The target was a DUF2493 domain-containing protein from Megamimivirinae.

Target sequence: MLRLGIIGTAGRKPQDYDVLSAEHMEWMADNIKSYIIHVLQTTTDNIILVSGGSAWADHVAVQLYLQENFGGLELYLPTIFDTKNKKFANTHEGRTLNFLHSKCAEKTKCDVFHELYKVVSNPNVKVVVKRGFFPRNTLISQNCDHLIAFTFGEYAPTDGGTYDTWKKTTHNNKIHFSLCDA

Starting minibinder: NEEEILSGIKIIALFLAIAVDKYVKMLIEGGLSKEEEAETIYKLEKAIDSFGQQIKEEIIELKKV

The two are predicted to dock like this:
């Protein structure tokens, strides 16, 4: 099965967060499914989604896995998701993820922490913890056959963790969708 | 590596075609308000700019090979 990595905005920049909405989540999901149909020429049950577990773009992969019949999901997390407390651990990375996910939940009206709990608790979902955002991004870049990036850049990721993963991905099976087009 | 670059260009070109098909169909079908029509044209222009620039960057990489 092909591994399809989903990367992009986590809503860190206030100007990005101000624009982001549930409609952006749907737009991202639609383009992922369109990529599977038109580029990969297959069905969702033959695709393993790969996600970093961050808010917004990363979380679209989680939602798609829960809503559609995908072949699998692999989560590469920069810190532990505490299933007892249903949030990321109290580390620097965990506090950042909890904050960004709480803002995503507010804007989308989705219970994103419950959605994360469901996938992390699912024995069929592969969960890998690699401490730190950048070391985690290295694993994503090494474990995807295809990569889709969603950022507010005009034609490519320009900075941050999404750019880090994008740059580390040396093969050309990758495409950027500008959220400005949503 | 030239084959990989060409494959990447084809992926981008396919999504440009998908965007064009979507937005041009919306304009042809009608029923859009003046504001909706302007927004559709703007989105089409943005997609052309973003995917077009992506292709240009891949062509630059091809010239290095």

All structures and effects on binding described here were computed, and none has been tested experimentally.

The first variant, carrying F15M and K43E, was predicted to associate with the target less readily than the starting design. On the binder's first helix, F15 had rested against target S34, Y35, V39, I175 and F177, while K43, on the second helix, only grazed the target. The variant could not be placed reliably. I suspect that this largely hydrophobic patch missed the aromatic ring, though the two mutations were not separated.

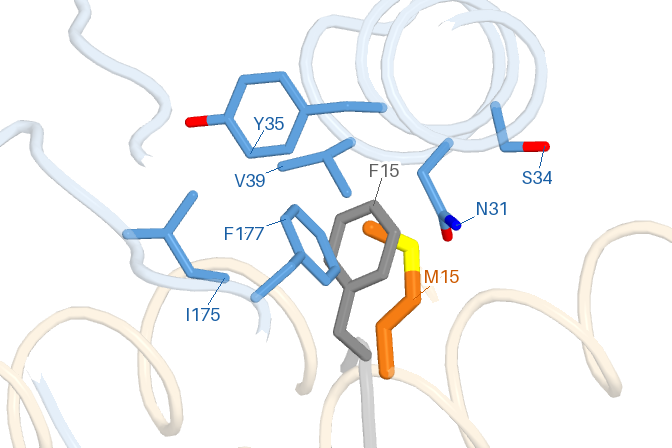
F15M near target S34, Y35, V39, I175 and F177, with the old side chain gray, the new one orange and the target's residues blue. Here and below, any dashes link polar atoms that lie close in one sampled model; the description keeps to bonds found in a majority of the models.

Given I11N, the binder was expected to bind far better. The isoleucine, on the first helix, had lain against target V39 and I175. Asparagine kept the V39 contact and hydrogen-bonded to target N173, as did binder S7, while binder L14 left target H38. A small or polar residue may fit better beside the N173 loop than a branched hydrophobic one. This became the running best.

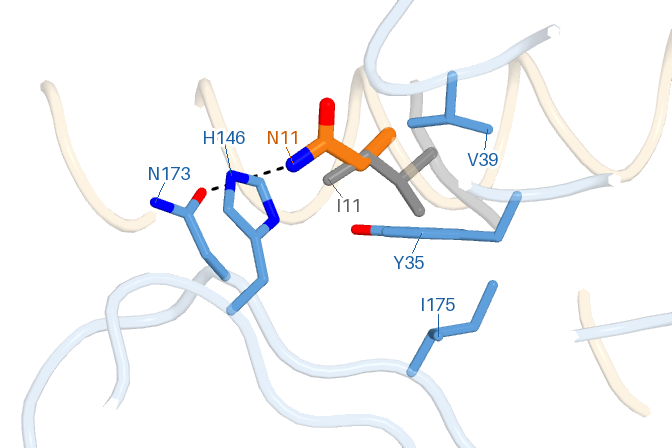
I11N with target Y35, V39, H146, N173 and I175.

With I18Y and Q53Y added, the modelled complex seemed much more tightly bound. Binder I18 had touched target H38, and tyrosine kept that contact while reaching target S34, adding packing and a hydrogen bond. On the second helix, Y53 lay against target Y155, as the glutamine had, and binder D49 gained a hydrogen bond to Y155, though it sat near the target's like-charged E154. Either new ring could have helped by offering a broader packing surface, and both were carried forward.

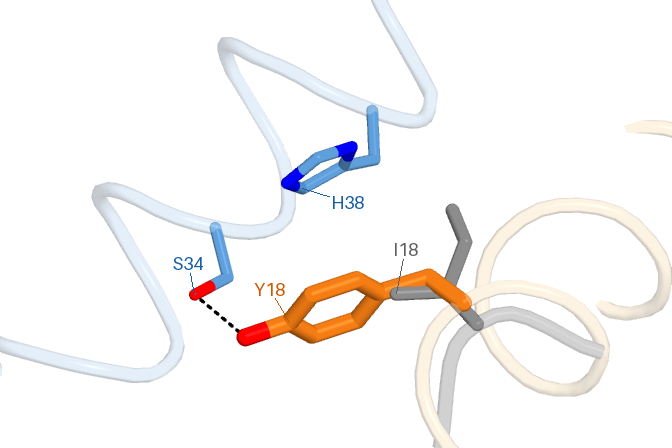
I18Y beside target S34 and H38.

The complex bearing E4R and I5A was predicted to be looser than that of the running best. Near the binder's N-terminus, residue 4 leaned on target H171 before and after, and residue 5 stayed at the fringe of target N172. The contacts did not explain the loss.

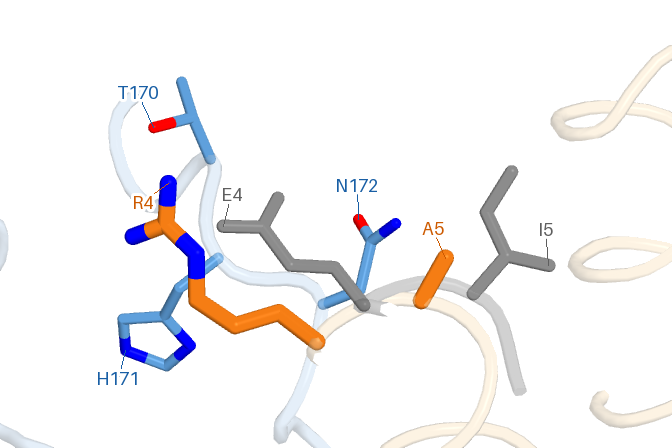
E4R and I5A near target T170, H171 and N172.

Engineering in N11W and D49I made the binder a much looser partner in the prediction. Tryptophan retained the contacts with target V39 and N173 and spread onto L40 and H146. Isoleucine at 49 removed the charge near target E154, but also the hydrogen bond to Y155. Bulk at 11 or the lost polar group at 49 may have been responsible; either way, more contacts did not mean a better design.

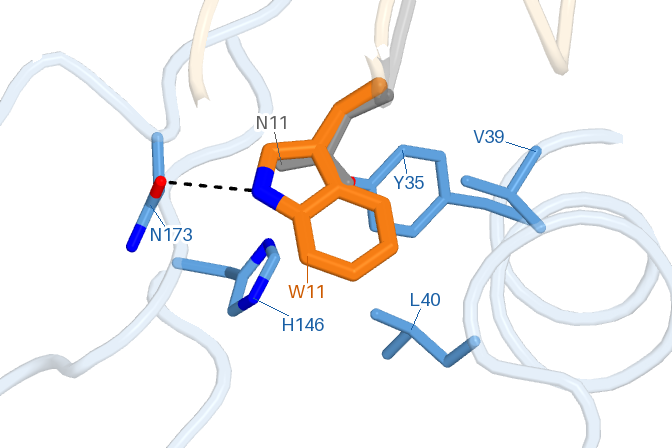
N11W among target Y35, V39, L40, H146 and N173.

Honestly, the N11G mutant looked like a wash in the model. Glycine gave up the hydrogen bond to target N173 and scarcely reached V39. That bond therefore seemed dispensable, and the earlier gain at this position may have come mostly from removing isoleucine. The running best kept N11.

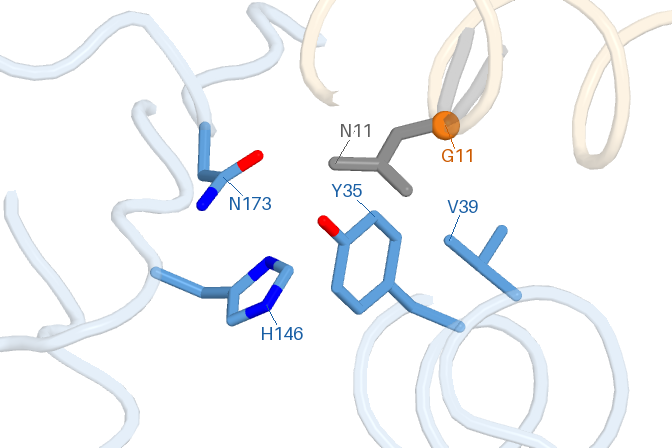
N11G with target Y35, V39, H146 and N173.

The Y53H variant was computed to associate about as readily as the running best. Histidine lay against target Y155 just as tyrosine had, suggesting that either flat ring could supply this contact. Y53 stayed.

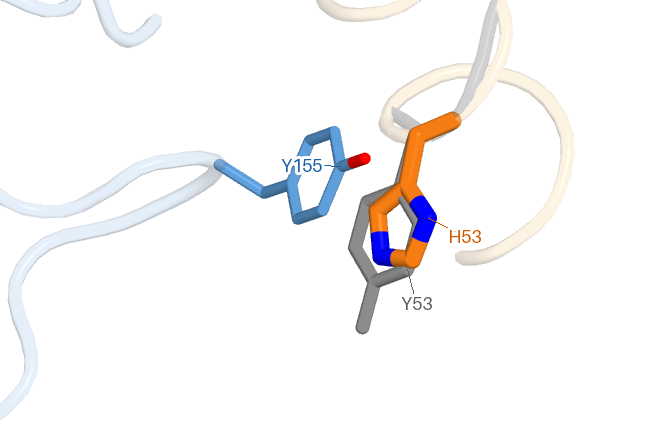
Y53H next to target Y155.

Given F15Y and Y53D, the binder was expected to bind far worse. Y15 preserved the phenylalanine's contacts and added a hydrogen bond to target N31. D53 still touched target Y155 but brought a negative charge close to E154, and binder D49 lost its hydrogen bond to Y155. Charge repulsion is a plausible cause, although partly burying a hydroxyl at 15 could also have been costly.

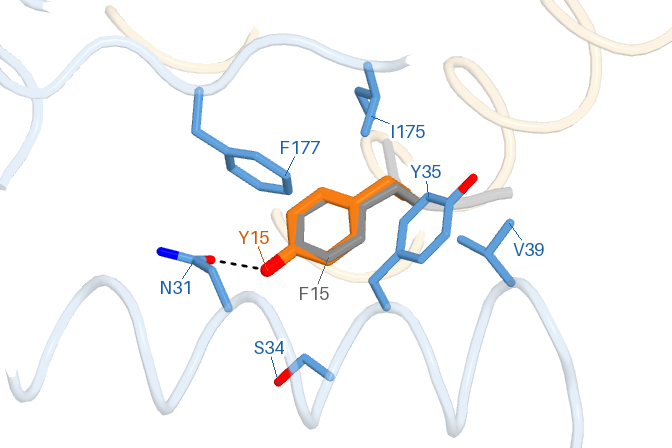
F15Y among target N31, S34, Y35, V39, I175 and F177.

With E4R and L14R, the predicted complex seemed much more loosely bound. Binder E4 had rested on target H171 and binder L14 on target V39, but no dependable arrangement emerged for the variant. A charged arginine would probably be a poor neighbour for valine. Still, E4R had appeared in an earlier losing pair, so I would not blame L14R alone.

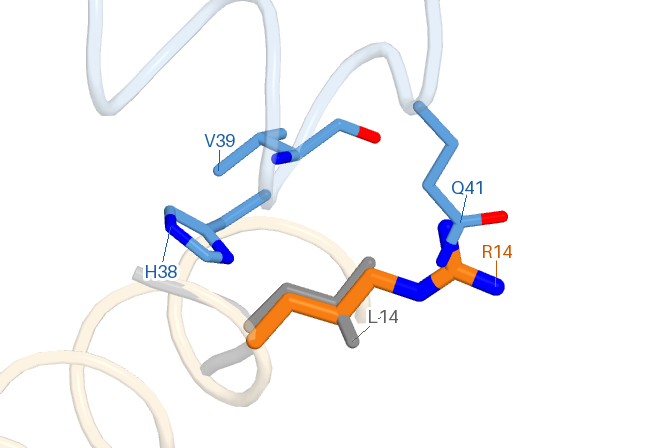
L14R, superimposed on the running best's pose, with target H38, V39 and Q41.

The complex formed with K46H and F51Q was computed to be far looser than that of the running best. On the second helix, histidine kept the lysine's contact with target D181, added a hydrogen bond to it and touched E154. Binder F51 had covered target I175 and F177, whereas glutamine lost F177 and bonded to the backbone of H176. My reading is that the new polar contacts could not replace an aromatic ring on this hydrophobic strand surface, though neither mutation was tried alone.

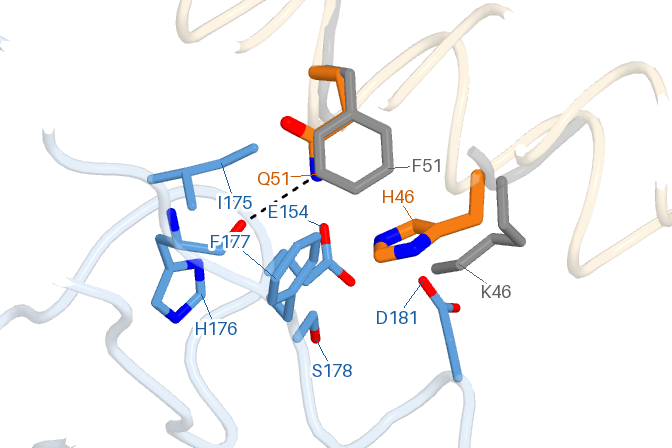
K46H and F51Q with target E154, I175, H176, F177 and D181.

Once I12E and D49I were built in, the target was predicted to find the binder a far looser partner. Binder I12 had sat against target I175, and binder D49 had hydrogen-bonded to target Y155. The variant's placement was too uncertain to read new contacts. A carboxylate against I175 would probably be unfavorable, but D49I had also been part of a previous large drop and may have contributed.

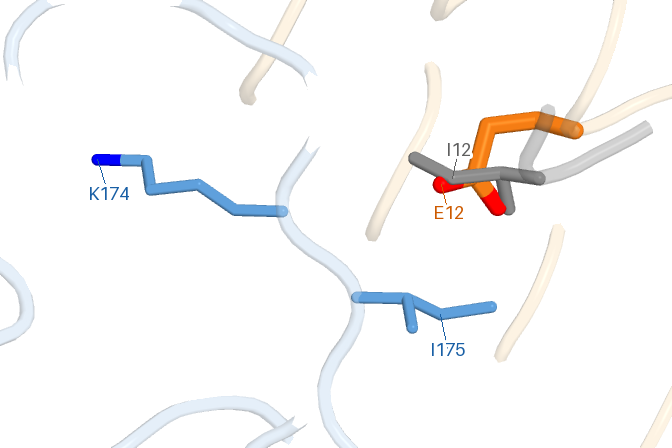
I12E, overlaid on the running best's pose, near target K174 and I175.

The mutant combining E4Q and G8H looked like a step backward in the model. Binder G8 had only skirted target N172 and N173, while histidine pressed against N173 and K174 and bonded to the K174 backbone. Meanwhile, residue 4 drew away from target H171, and binder S7 and E58 lost their hydrogen bonds to N173 and N172, respectively. The added bulk may have disturbed the binder's fit along this loop.

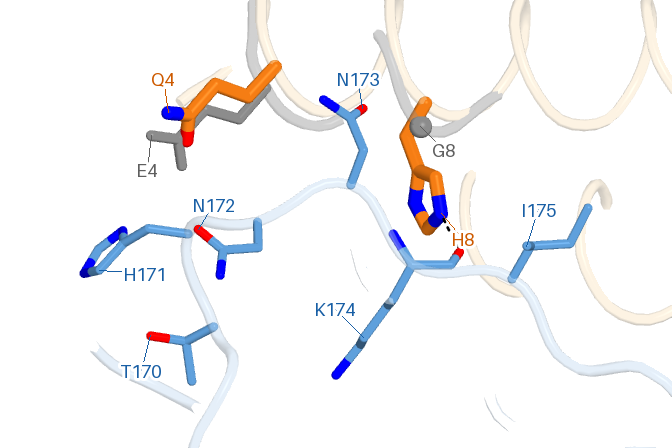
G8H and E4Q along target residues T170 to I175.

The variant with I12L and K46R was predicted to associate more readily than the running best. Leucine preserved the hydrophobic contact with target I175. Where the lysine had simply rested against target D181, arginine formed salt bridges with both E154 and D181 and hydrogen-bonded to the E154 backbone. Binder D49 was no longer near E154 or Y155. The broad guanidinium group seemed well suited to spanning these acids, though leucine may have helped too. Both mutations entered the running best.

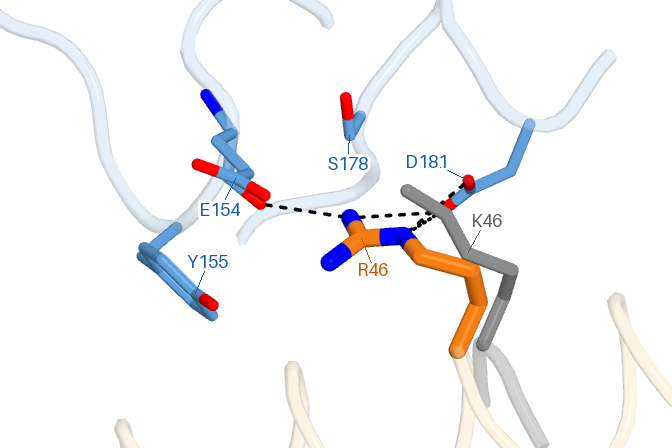
K46R with target E154, Y155, S178 and D181.

Given R46S, that binder was expected to bind far worse. Serine hydrogen-bonded to target D181 but lost the salt bridges and the bond to the E154 backbone. Because this mutation came alone, it was good evidence that arginine mattered here, presumably for its reach and positive charge.

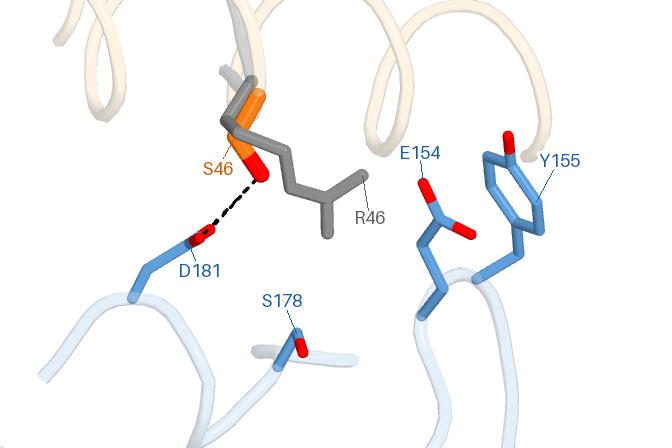
R46S with target E154, Y155, S178 and D181.

With Y18D, the modelled complex seemed more loosely bound. Aspartate touched target H38 and hydrogen-bonded to it, but no longer reached S34. A large ring covering both residues apparently suited this target helix better than a short acid did, and Y18 stayed.

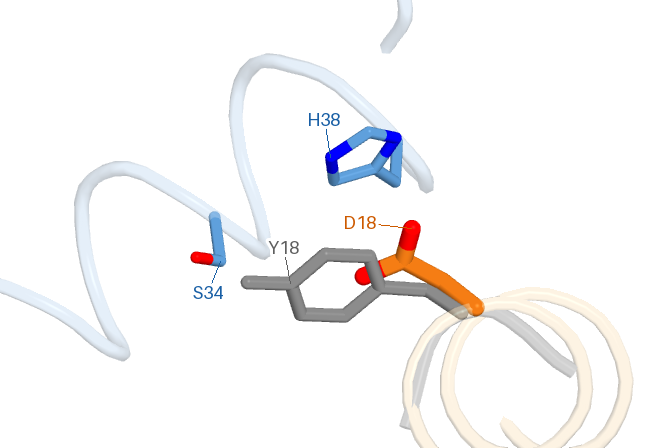
Y18D beside target S34 and H38.

The best design overall carried I11N, I12L, I18Y, K46R and Q53Y. Its interface was modelled with confidence, and it was predicted to bind far better than the start.

Final sequence: NEEEILSGIKNLALFLAYAVDKYVKMLIEGGLSKEEEAETIYKLERAIDSFGYQIKEEIIELKKV

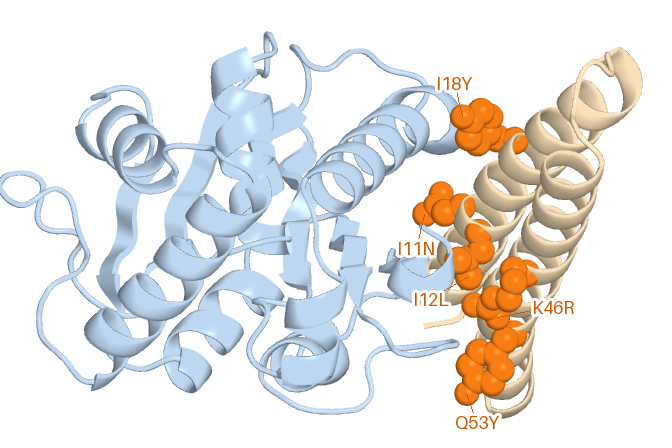
The whole final complex, with the target pale blue, the binder pale orange and the side chains that differ from the start as orange spheres.

For this target, the predictions favored a hydrophobic centre, with binder F15 and F51 over target I175 and F177, and aliphatic residues at 12 and 14 against target I175 and V39. Around it, they favored arginine at 46 to bridge target E154 and D181, tyrosine at 18 across target S34 and H38, and a small residue, asparagine or glycine, at 11. Tyrosine and histidine served about equally at 53 against target Y155, while binder S7, Q54 and E58 supplied hydrogen bonds along the target's N172 to H176 stretch.

The clearest things to avoid were isoleucine at 11 and short replacements at 18 and 46. Paired mutations also argued, less directly, against charged or polar groups in the hydrophobic centre, bulk at 8 or 11, and an acid at 53 near target E154.